Designing a minibinder against a ribosomal subunit interface protein

The starting design was a helical minibinder of 73 residues, modelled with its first helix lying against a ribosomal subunit interface protein from Planctomycetaceae.

Target sequence: MRVLCDIDKTLPTLVRPVAEQKTASKLDRFAESVEEVHVMVKDLNGPKGGIDTECQIRVRLRNMPPVIVQQRSESIGKALYNALERASRNVARSIEKQTQRLHGANRRLPRTA

Starting design: NDYDNMSPEEKASMYFVAEFVRLELEDAAKKMQGSKDAKEVREAAKKIFAGKEVTPEVLKEAERLLKIFRALL

In silico complex, binder last:
Amino acid sequence: MRVLCDIDKTLPTLVRPVAEQKTASKLDRFAESVEEVHVMVKDLNGPKGGIDTECQIRVRLRNMPPVIVQQRSESIGKALYNALERASRNVARSIEKQTQRLHGANRRLPRTA
Amino acid sequence: NDYDNMSPEEKASMYFVAEFVRLELEDAAKKMQGSKDAKEVREAAKKIFAGKEVTPEVLKEAERLLKIFRALL
């Protein structure tokens, strides 16, 4: 599973290596289905003060539609944490739907010798 | 002290990591709901982060605690 992180350069230096490590750890159980994960973390506030961070995670899946989640938060850690949680749940749901579709298709298809 | 010698960039990085680990600790404690061990670990986590300064040593102790929590699950 390939993990790519695109981190706004205005954000603290450790955001990138932590995002890489935590994304890999969180999604590793789905590695057979996950081709690539793209994590984007953007600072929305600029000079206005207050922290408004957006984390988007795009998960490219084998033979399934991609999972895309987006999370905003006042804090960088919360934005990333919640985005990873949602991505994991949505990937699990997509895999479950794929399994049910294949199960239904097998019941409808005649066996051939 | 080590915190006073950290750059604003280093401080912001430490704060980010601490917040992420704090969220991980709370999630682990929720999964242990109803256990005496969960209550003890929650109190220990609260004590670790009670200080105003986040240092590499504070983070090392927080990660150690997280490993203990996860081993109990």

Near the beginning of that helix, binder Glu9, Ala12 and Ser13 met the target's Pro12 to Leu14, where a loop turns into a helix. In the middle, binder Phe16 and Phe20 lay against a largely hydrophobic surface between two target helices. Further along, binder Leu23 and Glu24 touched target Tyr81, and Glu24 formed a salt bridge with target Lys22.

All structures and outcomes described here came from computation, and no affinity was measured. Each mutant was made from, and compared with, the best design so far.

Mutant 1. Incorporating M14L/E19V was predicted to reduce affinity sharply. Binder Met14 had only grazed target Leu14, while binder Glu19 had hydrogen-bonded to target Ser75. Valine cannot make that bond, which may have mattered, but the mutant had no reliable pose from which to judge either replacement. Both were dropped.

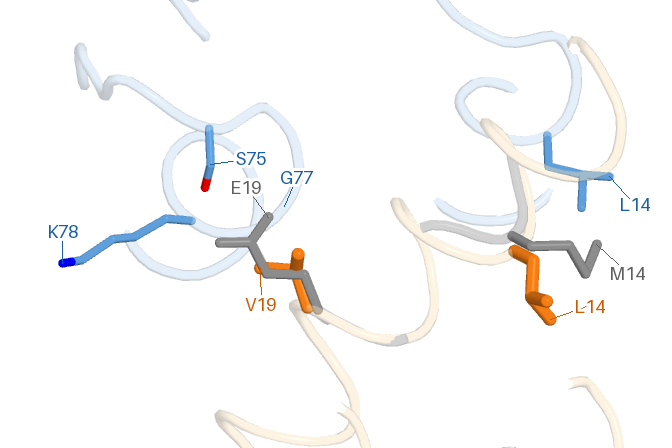
M14L/E19V overlaid on the earlier pose near target Leu14, Ser75, Gly77 and Lys78, with old side chains gray, new ones orange and target residues blue. These views use one predicted model apiece and draw its polar contacts as dashes; a bond that most other predictions lack is treated as absent in the text.

Mutant 2. The S13D/D27T mutant's predicted affinity decreased, and it was set aside. Binder Asp13 kept the serine's hydrogen bonds to the backbone of target Thr13 and Leu14, and binder Thr27 gained one to target Tyr81. However, binder Glu9 lost its hold on Thr13. A second carboxylate one helical turn away may have displaced it.

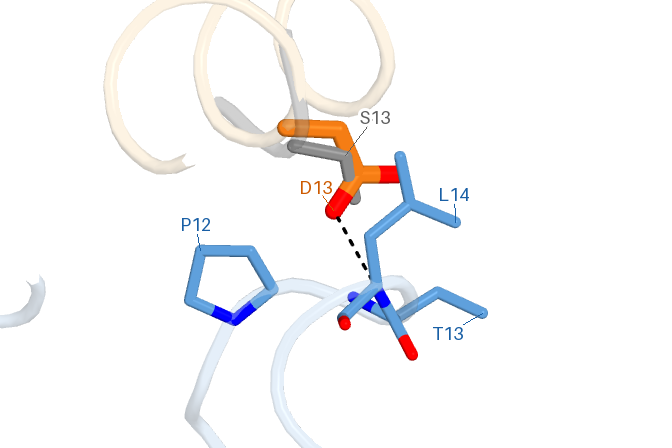
S13D beside target Pro12, Thr13 and Leu14.

Mutant 3. In the model, the F16Y mutant bound far less tightly than the best design so far, and it was discarded. Binder Phe16 had nestled among target Leu14, Val15, Val18, Ile76, Gly77 and Leu80. Tyrosine adds only a hydroxyl, yet no dependable pose emerged. This greasy pocket probably offered neither room nor a partner for a polar tip.

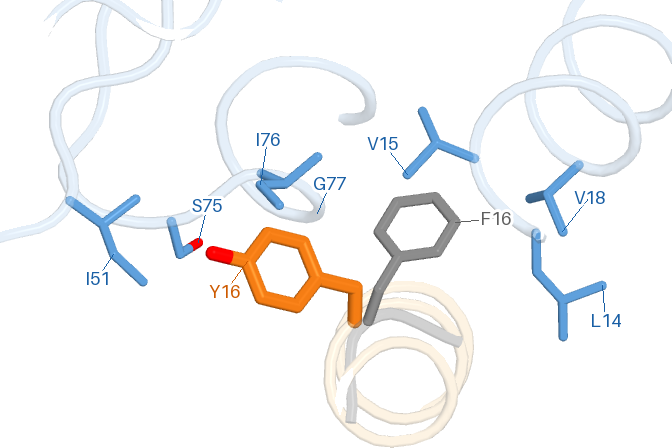
F16Y overlaid on the earlier pose, among target Leu14, Val15, Val18, Ile76 and Gly77.

Mutant 4. What E9R/M14W did, basically, was reduce predicted binding, so neither replacement was kept. Binder Arg9 gave up the glutamate's hydrogen bonds to target Thr13 and reached the backbone of target Lys9 and Leu11 instead. Binder Trp14 packed against target Leu14, while binder Arg70 came close to the similarly charged target Lys22. The new contacts apparently did not offset the loss and the repulsion.

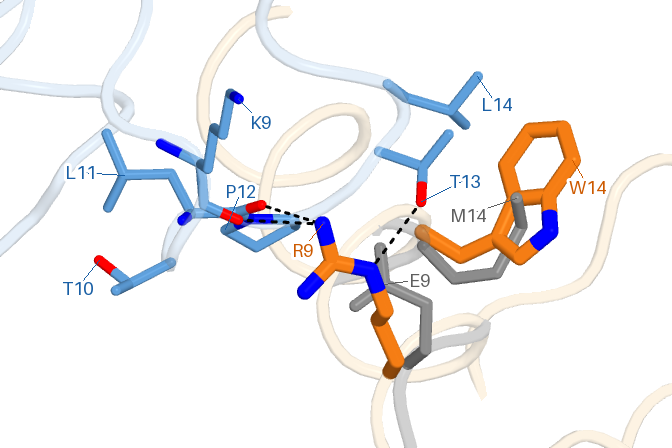
E9R/M14W beside the target stretch from Lys9 to Leu14.

Mutant 5. Per the model, E57A probably boosted affinity, and it was carried forward. Position 57, in the binder's third helix, made no lasting contact with the target as either glutamate or alanine. Alanine favors helices and might have steadied the fold, but the contacts did not explain the gain.

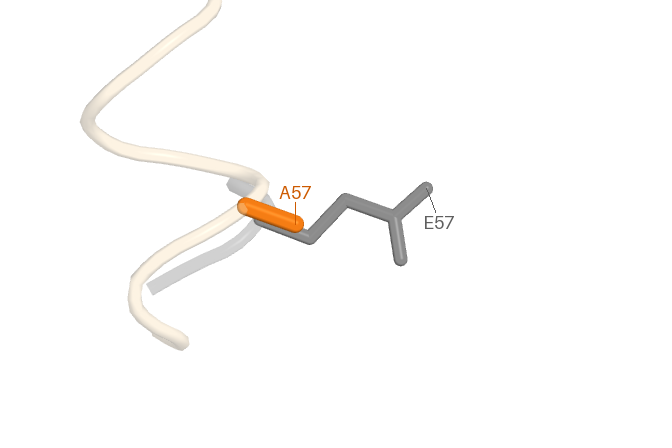
E57A, with no target residue near enough to draw.

Mutant 6. Incorporating R42K/K60N was expected to reduce affinity, and the pair was dropped. These positions, in the binder's second and third helices, had no persistent target contact before or after. Elsewhere, binder Glu9 stopped packing against target Thr13, and a salt bridge from binder Glu63 to target Lys22 disappeared. Any effect was presumably indirect.

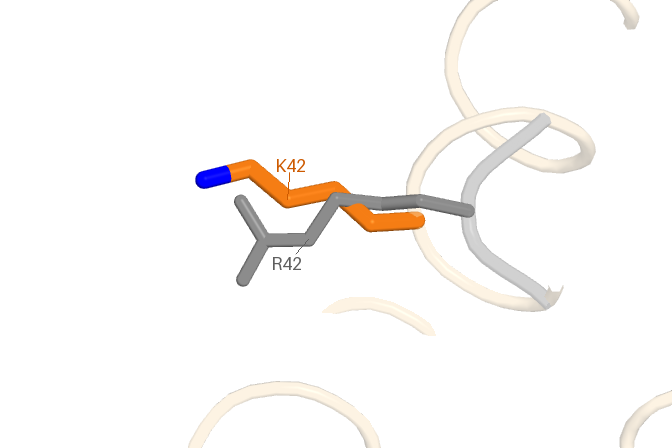
R42K, with no target residue near enough to draw.

Mutant 7. The E24K/E63D mutant's computed affinity fell steeply, and it was discarded. Both binder glutamates had formed salt bridges with target Lys22. One replacement reversed a charge and the other shortened an acid's reach, which plausibly spoiled the pairing, although the model could not place this mutant with confidence.

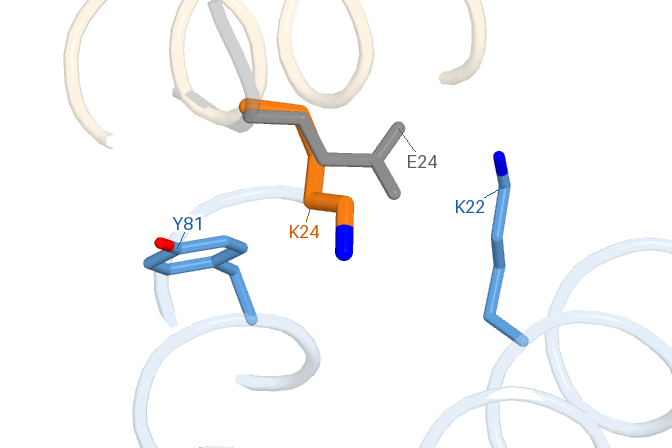
E24K overlaid on the earlier pose near target Lys22 and Tyr81.

Mutant 8. The A12L/E24D mutant was modelled as binding much less tightly, and it too was left behind. Binder Ala12 had rested on target Pro12, and binder Glu24 had contacted target Lys22 and Tyr81. Leucine may have been too bulky, or aspartate too short. With no trustworthy pose, the two possibilities could not be separated.

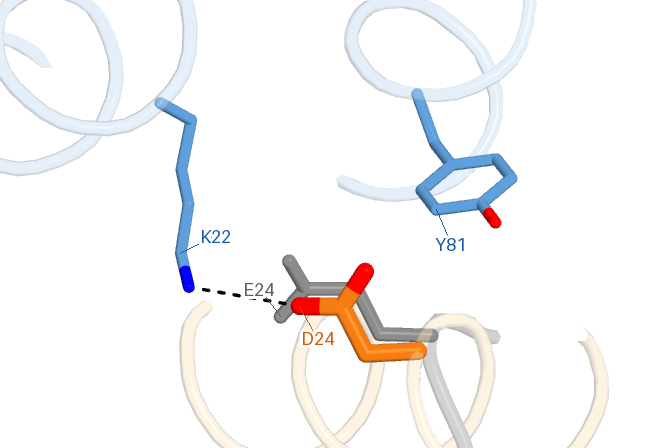
E24D beside target Lys22 and Tyr81.

Mutant 9. What F20Y/Q33E did was boost predicted binding, and both replacements joined E57A. Binder Tyr20 kept the phenylalanine's packing against target Lys22, Gly77, Leu80 and Tyr81 but lost Leu84, and binder Glu63 lost its salt bridge. Position 33, in a binder loop, stayed clear of the target. The partly polar surroundings of position 20 may have accommodated a hydroxyl, but no new contact accounted for the improvement.

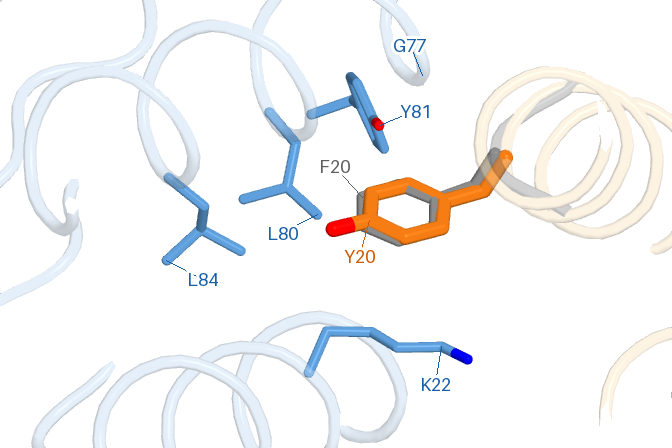
F20Y among target Lys22, Gly77, Leu80, Tyr81 and Leu84.

Mutant 10. Per the model, E9D/V41L probably raised affinity, and the pair was carried forward. Binder Asp9 preserved the hydrogen bonds to the side chain and backbone of target Thr13, while no longer packing against Pro12. The shorter acid may have made these bonds with less flexibility to lose. Position 41, in the binder's second helix, stayed away from the target, but an indirect contribution could not be excluded.

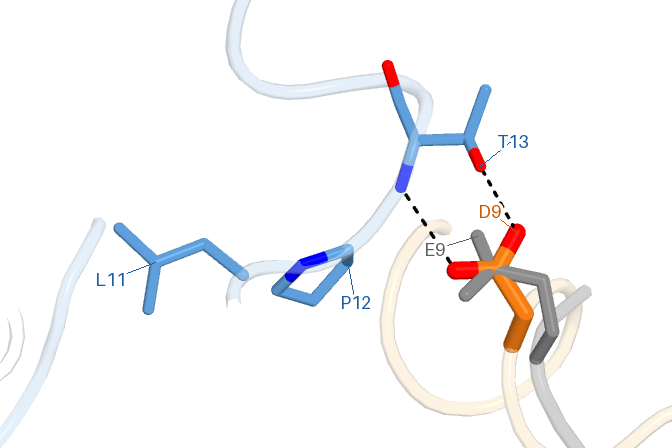
E9D beside target Leu11, Pro12 and Thr13.

Mutant 11. Incorporating F16L was predicted to reduce affinity, so phenylalanine stayed. Binder Leu16 reached only Val15 and Ile76 in the target pocket, and binder Val17 lost touch with target Leu14. Binder Tyr20 picked up target Leu84, evidently without compensating. This single replacement suggested that being hydrophobic was not enough, and that the side chain also had to fill the pocket.

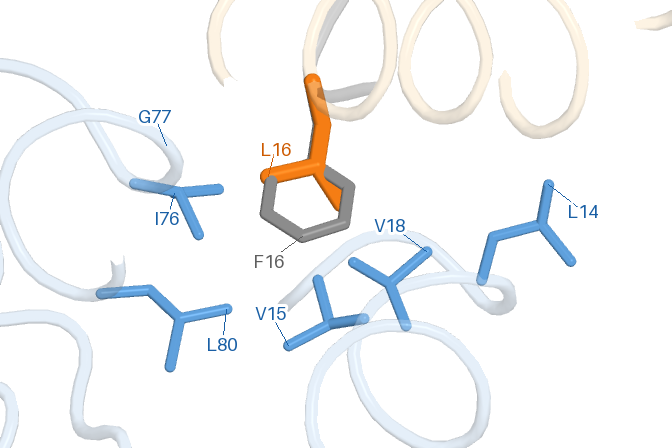
F16L among target Leu14, Val15, Val18, Ile76, Gly77 and Leu80.

Mutant 12. The F16I/V17M mutant's expected affinity decreased, and it was dropped. Binder Ile16 touched only target Pro12 and Ile76, and binder Met17 packed against target Val18 where valine had met Leu14. Binder Ser13 also lost its hydrogen bond to the backbone of target Thr13. An underfilled pocket was again a likely contributor.

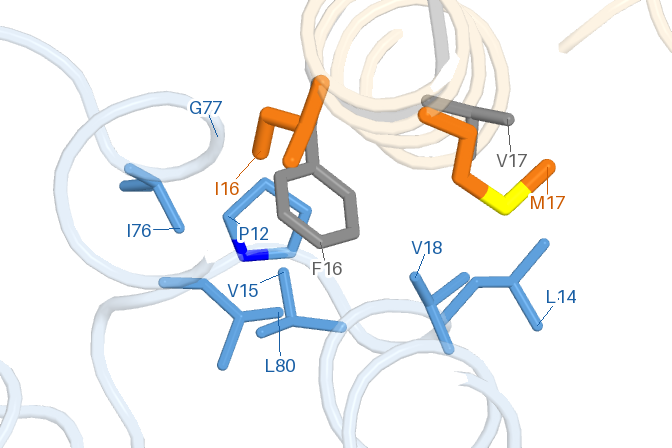
F16I/V17M near target Pro12, Leu14, Val18, Ile76 and Leu80.

Mutant 13. The F16V/E19L mutant was computed to bind far less tightly than the best design so far, and it was not kept. Binder Val16 retained only target Val15 and Ile76. Binder Glu19 had by now been hydrogen-bonding to both target Ser75 and the backbone of Gly77, whereas Leu19 merely brushed Ser75 and Lys78. Losing pocket packing and polar bonds together probably explained the size of the drop.

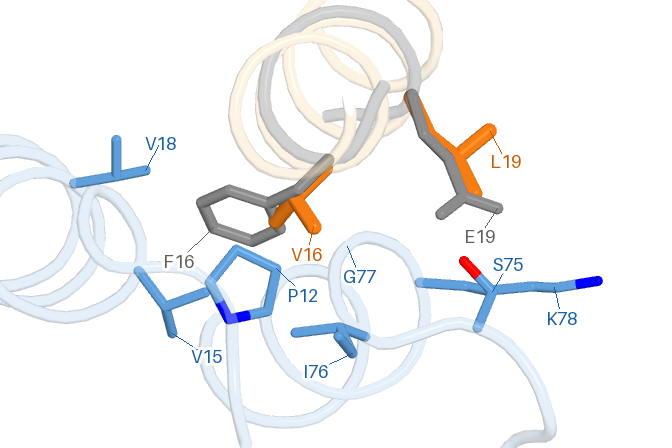
F16V/E19L near target Val15, Ser75, Ile76, Gly77 and Lys78.

Mutant 14. What D9E/E24Y did was cut predicted binding substantially, and the pair was discarded. Binder Glu9 made the same contacts with target Thr13 as aspartate had. Binder Tyr24 still touched target Tyr81 but lost both the packing and the salt bridge with Lys22, making it the likelier cause. Binder Asp27 gained a hydrogen bond to Tyr81, while binder Lys31 came unfavorably close to target Lys26.

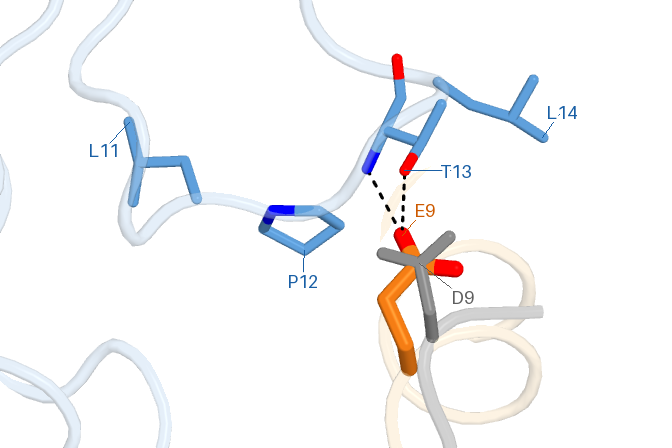
D9E beside target Leu11, Pro12, Thr13 and Leu14.

Mutant 15. Per the model, D9Q/S13Y probably lowered affinity a great deal, and neither replacement was retained. Binder Gln9 made no stable target contact, and binder Tyr13 packed against target Leu14 and Val18 without the serine's backbone hydrogen bonds. Both polar attachments to the target's Thr13 region were thus gone. The added packing and a new salt bridge from binder Glu19 to target Lys78 seemed a poor exchange.

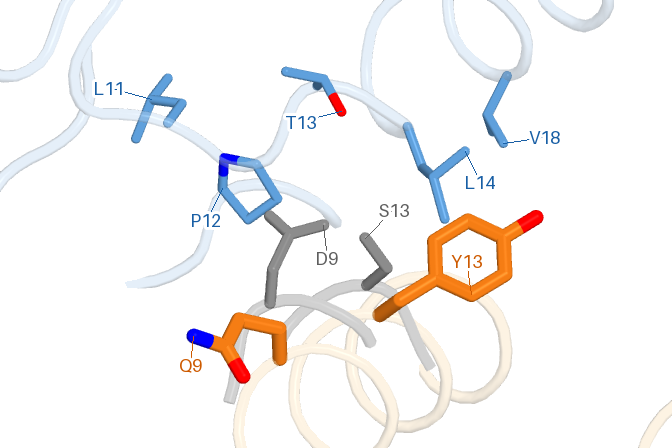
D9Q/S13Y near target Pro12, Thr13, Leu14 and Val18.

Mutant 16. Incorporating A12K was predicted to reduce affinity severely, so alanine stayed. Binder Lys12 still touched target Pro12, but binder Glu19 lost its hydrogen bond to the backbone of target Gly77. That modest change hardly explained so large a drop. Together with the A12L/E24D mutant, it suggested that a big side chain here might disturb how the helix sat.

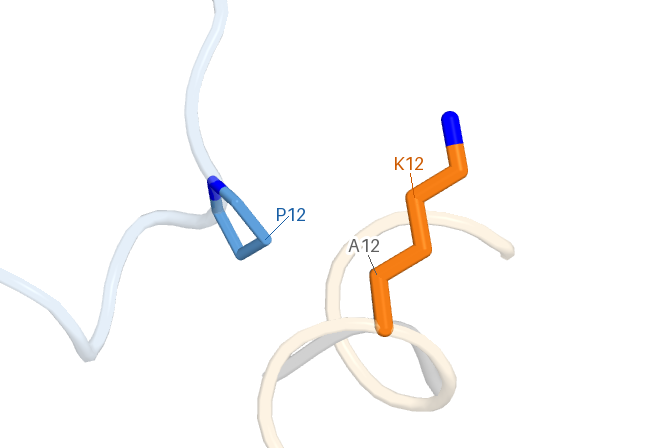
A12K beside target Pro12.

Mutant 17. The F16W/E63V mutant's modelled affinity decreased greatly, and it was dropped. Binder Trp16 kept much of the pocket and reached target Pro12, but lost Leu14 and Gly77. Binder Ser13 and Glu19 each lost a hydrogen bond to the target backbone, as though the larger ring had nudged the helix. Binder Val63 also gave up the salt bridge to target Lys22, so either replacement could have contributed.

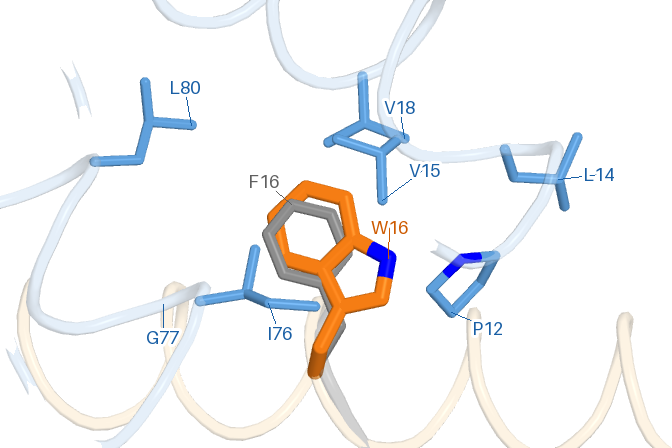
F16W among target Pro12, Leu14, Val15, Val18, Ile76, Gly77 and Leu80.

Mutant 18. The D9N/Y20G mutant was expected to bind far less tightly, and it was set aside. Asparagine removed the charge from the binder residue that had held target Thr13. Glycine removed the ring that had covered target Lys22, Gly77, Leu80 and Tyr81, and it also tends to destabilize helices. No credible pose remained, so these explanations were only inferences.

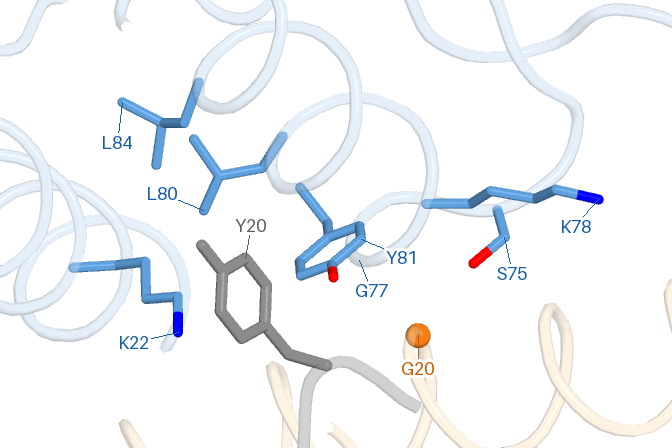
Y20G near target Lys22, Gly77, Leu80, Tyr81 and Leu84.

The best design overall was mutant 10, carrying E9D/F20Y/Q33E/V41L/E57A. It had a confidently modelled interface and was predicted to bind far better than the starting design.

Final design: NDYDNMSPDEKASMYFVAEYVRLELEDAAKKMEGSKDAKELREAAKKIFAGKEVTPAVLKEAERLLKIFRALL

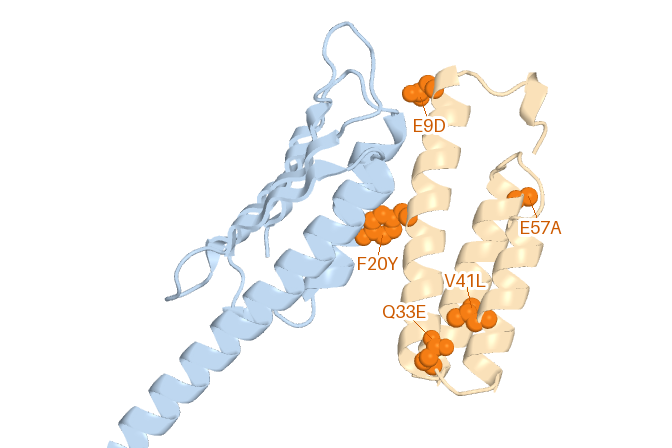
The whole final complex, with the target pale blue, the binder pale orange and the side chains that differ from the start as orange spheres.

The predictions favored a binder whose first helix carried a hydrophobic center flanked by polar contacts. At the center, binder position 16 did best as phenylalanine, filling the pocket around target Val15, Val18, Ile76 and Leu80. Position 20 suited an aromatic ring, with tyrosine in the best design, while binder Val17 and Leu23 added packing against target Leu14 and Tyr81, respectively.

At one end, the predictions favored an acid at binder position 9 and serine at 13 for hydrogen bonds to the target's Thr13 region, with a small alanine at 12 against target Pro12. Further along, they favored binder Glu19 facing target Ser75 and Gly77, and Glu24 pairing with target Lys22, joined less consistently by Glu63. Most of these preferences rested on paired replacements, and the roles of the distant binder Glu33, Leu41 and Ala57 remained unexplained.

The clearest things to avoid, on these predictions, were tyrosine or leucine at binder position 16 and lysine at 12, each tested alone. The paired mutants also argued against other changes of size at 16, removing the ring at 20, trading the hydrogen bonds at 9, 13 or 19 for packing, and taking away the glutamate at 24.